Side-chain chemistry at a minibinder's interface with a bacterial nitroreductase domain

The site on this bacterial nitroreductase domain-containing protein posed a mixed chemical problem. Methionines and other nonpolar side chains lay among charged residues and exposed backbone, so a binder had to cover greasy surface without stranding the polar groups beside it.

Target sequence: MNPEFIFSQEGEIPLSAPDLKSGKPLMQALSERSTHREFSEEMLSHEHLSGLLWAACGINRPESGKRTAPSARNWQDVQVYVFMKEGIYLYDEAGHKLVQVVAGDHRKASGMQDFVEKAPVNLVYVSDYDRMKEAQEKPLYSGLSTGYISQNVYLYCASEGLNTVMRAMVDREAMHSLMKLKPSQHVVGAQTVGYRP

Starting minibinder, 77 residues: SDPFEQFTHLSEGSKDRLRELMARLKRLYHRLIELLAEGNPEHDAEMAQLKQLQSETFAQMFAIAGDDIYGFFDIGD

This is the structural model for those sequences.
């Protein structure tokens, strides 16, 4: 167990406030953004985990509940699940915390590549179609929402010197069951994050 | 559709081998998720074997197609 984490026995992990003064200038992060497929087994620090999730889709306008990543009509259809050795967690952006959904290490379920189990964090993007009431092309909009979140993660990683790769080939039906998702929820893809080896 | 058709520089035999390996990889992955969902430690040896076979299958695909294979597993650059 990483001693830097505060754990609840029933699975809530409060996250520290993001450091809005850290990181590289945006154009430098963009110039350095790249895909990396090698990862250390070292767990992210609490600060890196918190900043990562906030960058992905945290609330940056508290009074309206709007997130760092946009979505069509502010549907906020995509939720971020986090696969770590301790369990599968849902990122609760309103509370800025992780909520355990399944106990135990399920990281290998989030992809076929060897690095998936080695890396400390795998994000899994899940679109809830019930949040897109009037949309006629829900797969299209879920993909757009996921893309915004995924690129925010790429930029955060470039800014902080972390490695990441966005992944599309996952067993969506089997993961749906494992993650205890509702019928309206659809796994879109996954993204591996970790330190450089 | 058949993503391996685009590999026009490979023989039909190599493309057929890649199709076989992808199908095998998907079956191994699906079985792994089933075992993870059950959470039964009596399956730990089977899970270890499946992980090893999955790794070997991926390595065989990489040996045939090199870096071009990444486009089937991820959407990175």
């Amino acid at each position: 167990m990483n001693p830097e984490f505060i754990f609840s026995q029933e699975g809530e992990i409060p996250l520290s406030a993001p450091d809005l003064k850290s990181g590289k200038p945006l154009m430098q992060a963009l110039s350095e953004r790249s895909t990396h497929r090698e990862f250390s087994e070292e767990m992210l620090s609490h600060e890196h985990l918190s900043g990562l999730l906030w960058a992905a889709c945290g609330i940056n306008r508290p009074e309206s509940g709007k997130r760092t990543a946009p979505s069509a009509r502010n549907w906020q259809d995509v939720q971020v699940y986090v696969f770590m050795k301790e369990g599968i967690y849902l990122y609760d952006e309103a509370g800025h915390k992780l909520v355990q959904v399944v106990a135990g290490d399920h990281r290998k379920a989030s992809g076929m590549q060897d690095f998936v189990e080695k890396a400390p964090v795998n994000l899994v993007y899940v679109s809830d179609y019930d949040r897109m009431k009037e949309a006629q092309e829900k797969p299209l909009y879920s993909g757009l929402s996921t893309g915004y979140i995924s690129q925010n993660v790429y930029l955060y990683c470039a800014s902080e010197g972390l490695n990441t790769v966005m992944r599309a080939m996952v067993d969506r039906e089997a993961m749906h069951s494992l993650m205890k998702l509702k019928p309206s929820q659809h796994v879109v893809g996954a993204q591996t994050v970790g330190y450089r080896p | 559709s058949d993503p391996f058709e685009q590999f026009t520089h490979l023989s039909e035999g190599s493309k057929d081998r890649l199709r076989e390996l992808m199908a095998r990889l998907k079956r191994l992955y699906h079985r792994l998720i089933e075992l993870l969902a059950e959470g039964n430690p009596e399956h730990d040896a089977e899970m270890a074997q499946l992980k090893q076979l999955q790794s070997e299958t991926f390595a065989q695909m990489f040996a045939i197609a090199g870096d071009d294979i990444y486009g089937f597993f991820d959407i990175g650059d």

Every structure and outcome here reflects a computed view of the interface, with nothing measured in a lab.

In the starting model, the binder's first helix lay against target K108, A109, M112 and M169, its second reached target Q113, D114 and E117, and its third led into a tail running along target V165 to M169. Each design was compared with the parent sequence, meaning the best one up to that point. All mutations were in the binder.

1. Carrying L36F, the binder was predicted to attach less firmly. In the first helix, leucine had rested against target K108 and A109. Phenylalanine kept both and added target H106 and L178, but binder F73 lost a backbone hydrogen bond to target Q113. The rigid ring may have shifted the binder's seating.

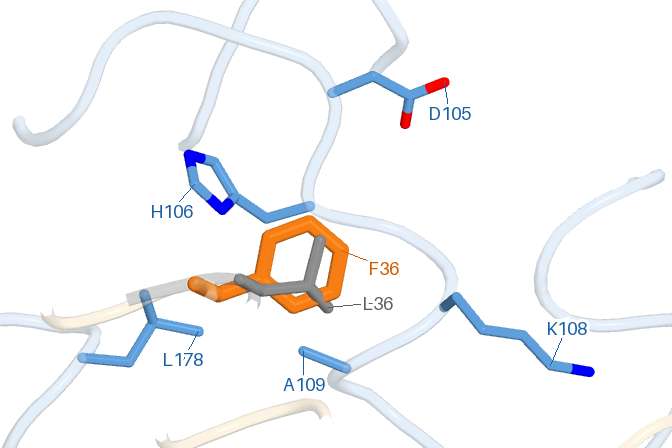
L36F beside target H106, K108, A109 and L178, with the old side chain gray, the new one orange and target residues blue. Dashes in these pictures mark polar contacts in a single prediction; the discussion ignores those that don't recur across predictions.

2. For Y29Q, the computed effect on complex formation was a large gain. The first-helix tyrosine had hydrogen bonded to the backbone of target A109, G111 and D171. Glutamine bonded to the backbone of target K108, A109 and G111 and kept only the packing against M112. Its slim, flexible amide probably matched this backbone better than the bulky phenol had, despite touching less of the target. This design became the parent sequence.

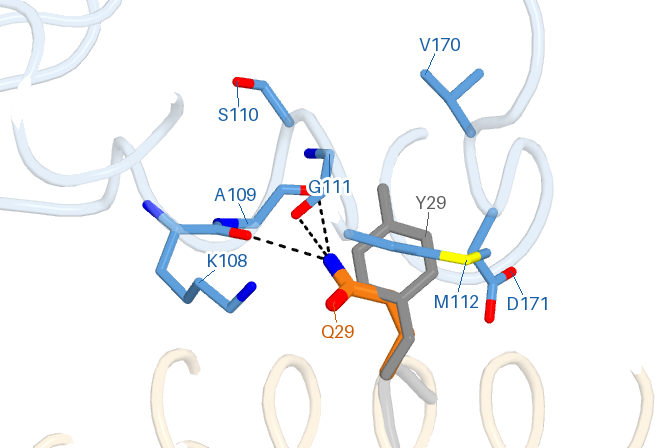
Y29Q with target K108 through M112, V170 and D171.

3. Q29N weakened predicted binding. Asparagine still touched target M112, but the hydrogen bonds to the target backbone disappeared. It offered the same amide on a chain one methylene shorter, which suggested that reach mattered.

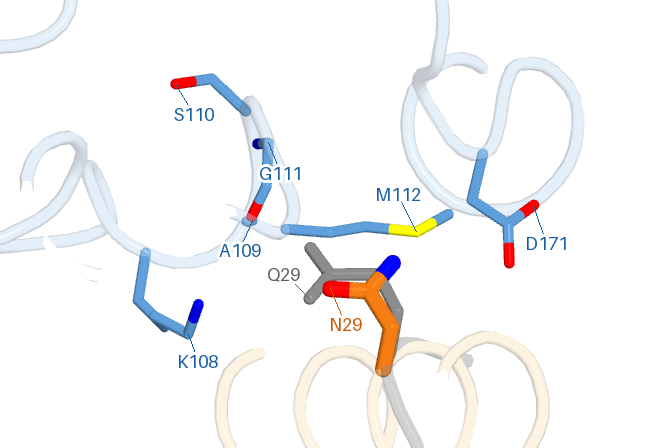
Q29N with target K108, A109, G111 and M112.

4. With M22W/F58L/F72W, the binder was expected to hold the target less firmly. In the first helix, W22 added target M112 to the existing M169 contact, and in the second, L58 stayed against target Q113. In the third, W72 leaned on target M169, which phenylalanine had only grazed. Binder K26 meanwhile lost target M169. The tryptophans may have crowded this area, but no single mutation could be blamed.

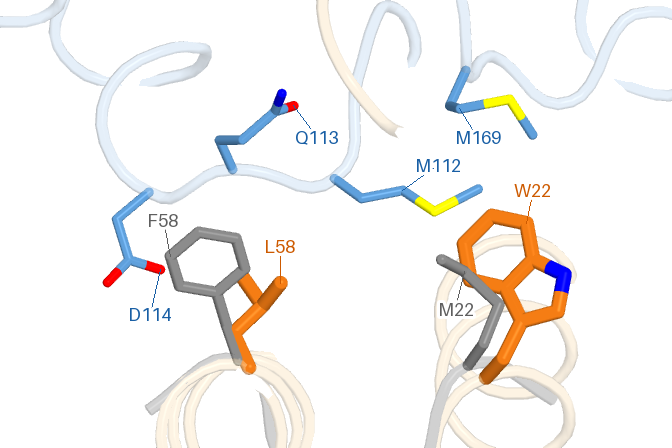
M22W/F58L with target M112, Q113, D114 and M169.

5. The modelled consequence of L36H for complex formation was a loss. Histidine gave up leucine's packing against target K108 and A109 and hydrogen bonded to target H106 and the D105 backbone. Binder I33 also lost target L178. The new polar bonds apparently did not repay the lost nonpolar contact.

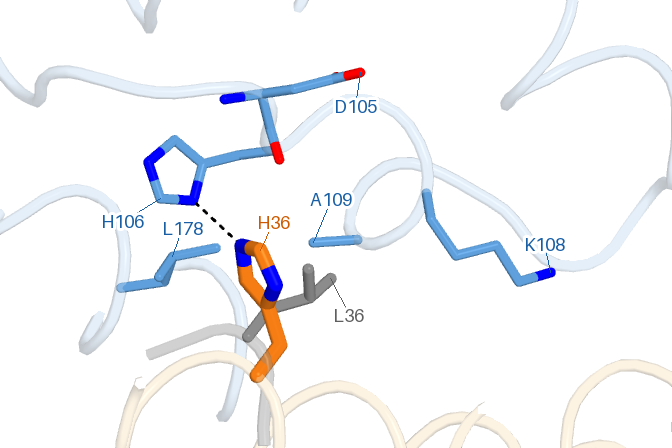
L36H with target D105, H106, K108 and A109.

6. F72V strengthened predicted binding and was carried forward. Both side chains only brushed target M169 from the third helix, and binder K26 lost its contact with that methionine. The contacts did not explain the gain.

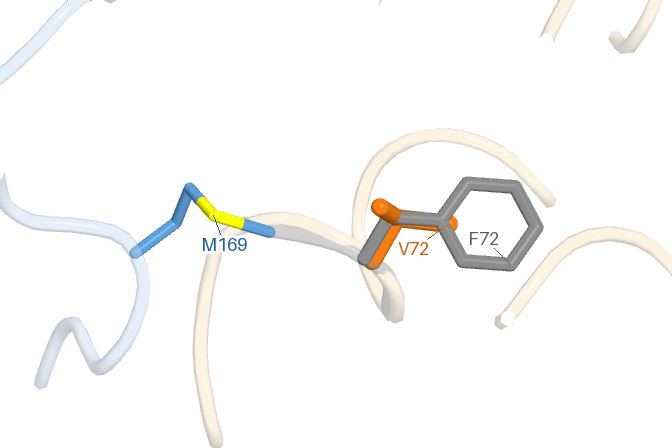
F72V near target M169.

7. Carrying L32F/I33N/F73D, the binder was predicted to attach far less firmly. F32 settled against target K108, while N33 hydrogen bonded to target D171 but lost isoleucine's contact with L178. At the end of the third helix, D73 replaced aromatic packing against target Q113 and M169 with hydrogen bonds. Binder Q29 also lost its bonds to target A109 and G111. Putting polar groups on nonpolar surface was a plausible cost, although the mutations were not tested separately.

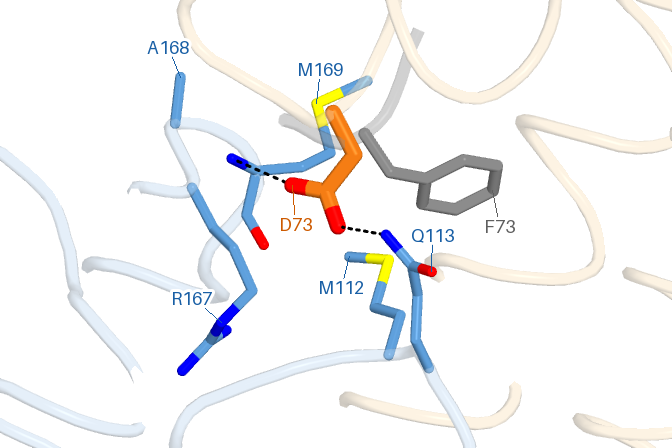
F73D with target M112, Q113, R167, A168 and M169.

8. Q29N, now on the parent sequence containing V72, again meant a computed loss in complex formation. The bonds to the backbone of target K108, A109 and G111 vanished as before, leaving only the M112 contact. The repeat supported the idea that asparagine was too short.

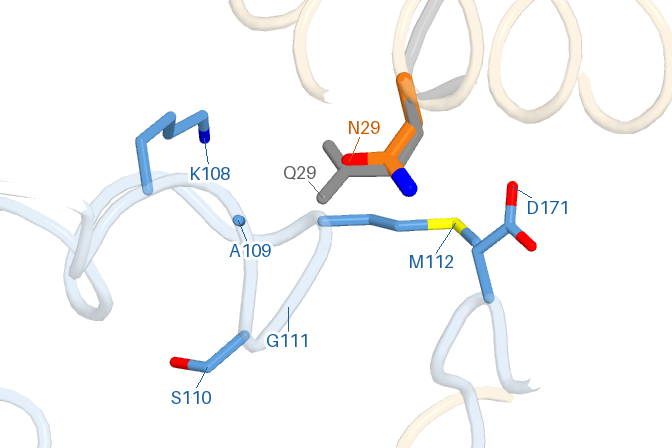
Q29N beside target K108 through M112 and D171.

9. E12D/L36M/F62K strengthened modelled binding and gave the next parent sequence. Binder position 12 had no lasting target contact before or after. M36 kept target A109 and exchanged K108 for H106. In the second helix, K62 formed a salt bridge with target D114, where phenylalanine had made no steady contact. The charge pair may have helped, as may a flexible methionine where rings had fared poorly, but neither was isolated.

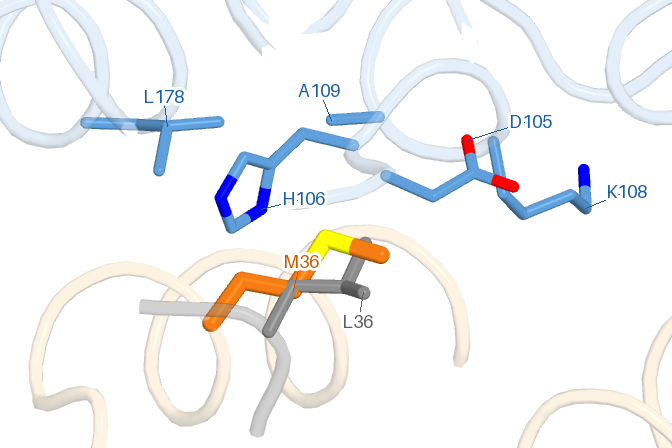
L36M with target H106, K108, A109 and L178.

10. With V72Y, the binder was expected to attach less firmly. Tyrosine, like valine, merely skimmed target M169, so the contacts offered no explanation. Valine had now outranked both phenylalanine and tyrosine, hinting that an aromatic ring was unhelpful here.

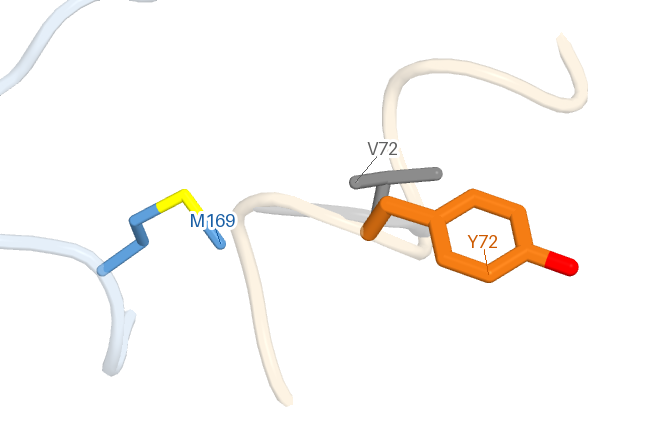
V72Y near target M169.

11. For I33R/F58R/D74N, the predicted result was a large loss in complex formation. The binder could not be placed reliably, so its new contacts were unknown. In the parent sequence, I33 had nestled among target A109, A174, M175 and L178, F58 had covered target Q113 and D114, and D74 had paired with target R37. Charge in a nonpolar patch and removal of a salt bridge were both possible causes.

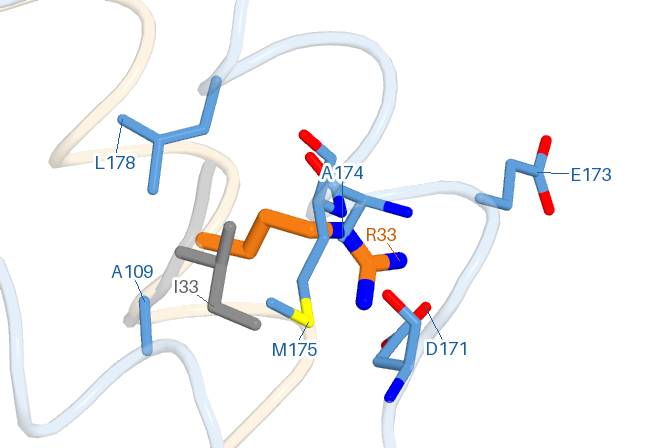
I33R, laid onto the parent sequence's pose, with target A109, A174, M175 and L178.

12. D74Y weakened predicted binding. In the binder's tail, tyrosine kept contact with target R37, V165 and R167, reached F115 and hydrogen bonded to Q113. It could not keep aspartate's salt bridge with target R37, and that charge pair seemed to be worth more than the wider packing.

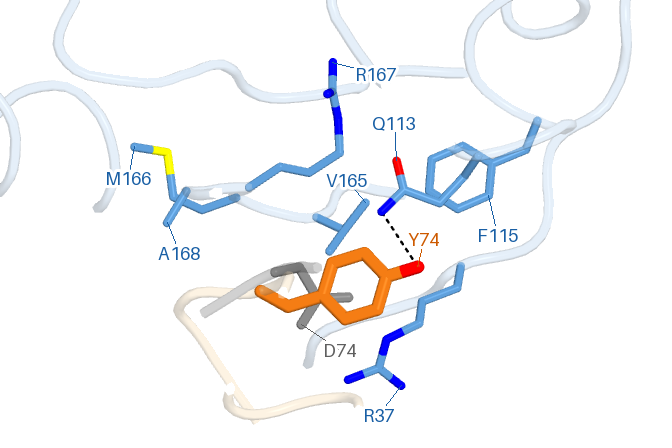
D74Y with target R37, Q113, F115, V165 and R167.

13. Carrying L25V, the binder was computed to hold on less firmly. Both first-helix side chains touched target M112, but the salt bridge from binder K62 to target D114 was lost. Valine is shorter and less suited to helices, and either property could have altered the fit.

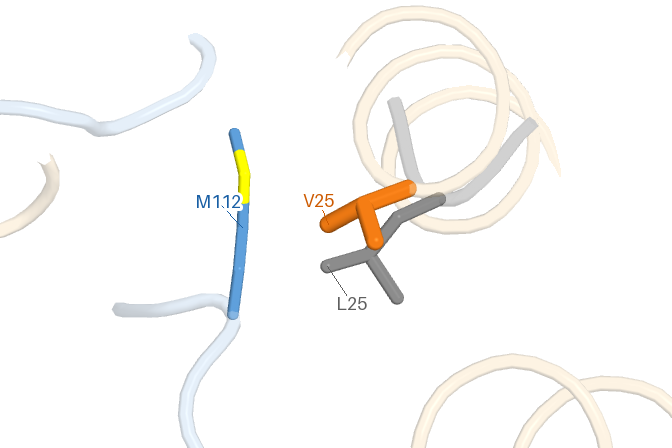
L25V beside target M112.

14. L32M brought a predicted loss in complex formation. Methionine lay against target K108 from the first helix just as leucine had, so the local contact did not account for the result. Farther away, binder K62 and Y70 lost their polar bonds to target D114, possibly reflecting a shift in pose.

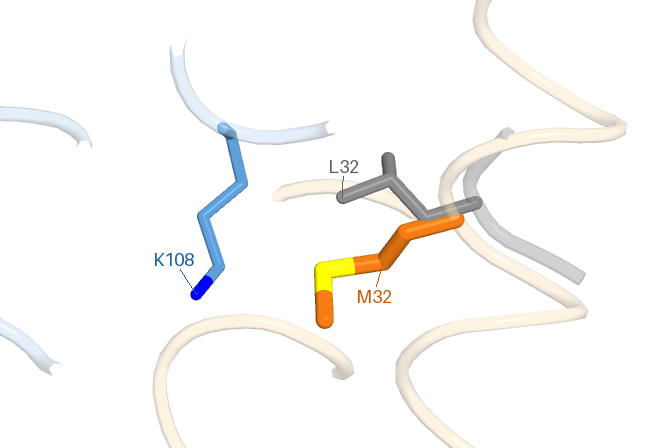
L32M beside target K108.

15. L25F greatly weakened modelled binding. The ring still met target M112, but along the same helix, binder Q29 lost its bond to target A109, binder L32 left target K108, and binder I33 left target M175. Extra bulk probably displaced the helix. Together with the valine result, this pointed to a space sized for leucine.

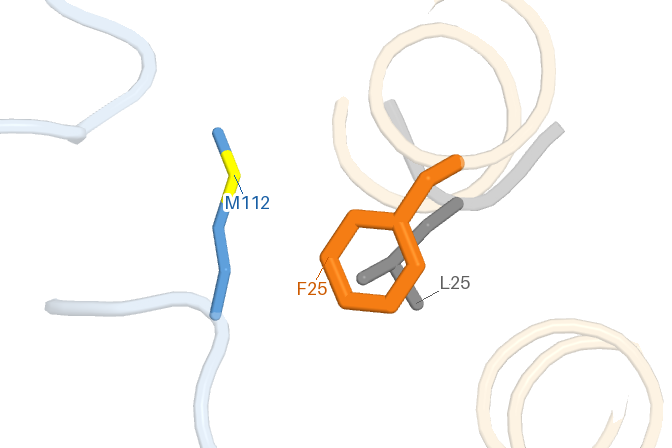
L25F beside target M112.

The best design overall was design 9, which carried E12D/Y29Q/L36M/F62K/F72V relative to the start. Its predicted binding was far better than the starting design's, and its interface was modelled with confidence.

Final sequence: SDPFEQFTHLSDGSKDRLRELMARLKRLQHRLIELMAEGNPEHDAEMAQLKQLQSETFAQMKAIAGDDIYGVFDIGD

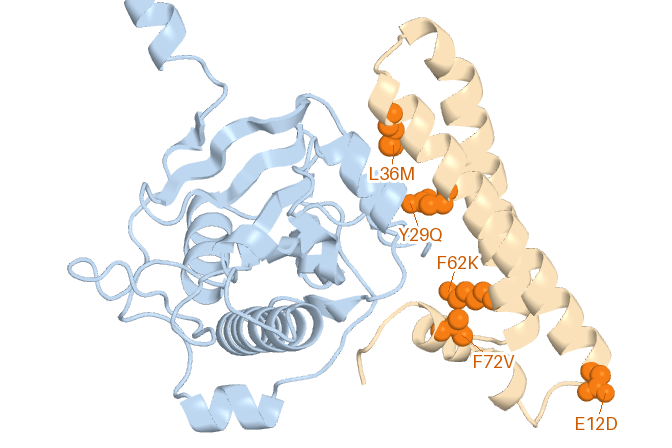
The whole final complex, with the target pale blue, the binder pale orange and the side chains that differ from the start as orange spheres.

On the binder's first helix, the predictions favored glutamine at position 29, long enough to hydrogen bond to the backbone of target K108, A109 and G111. Around it they favored aliphatic side chains: leucine at 25 against target M112, leucine at 32 against target K108, isoleucine at 33 in the patch around target L178, and methionine or leucine at 36. Elsewhere, the preferred design had valine at 72, phenylalanine at 73 over target M112, Q113 and M169, and complementary charges, with binder D74 facing target R37 and binder K62 facing target D114. The evidence for binder I33, M36, K62 and F73 came only from combined mutations. Binder K51, I75 and D77 also bonded to the target but were never varied.

The predictions disfavored asparagine or tyrosine at 29, valine or phenylalanine at 25, methionine at 32, rings at 36 and 72, and loss of the acid at 74. In general, they rewarded matching reach, size and charge over simply touching more of the target.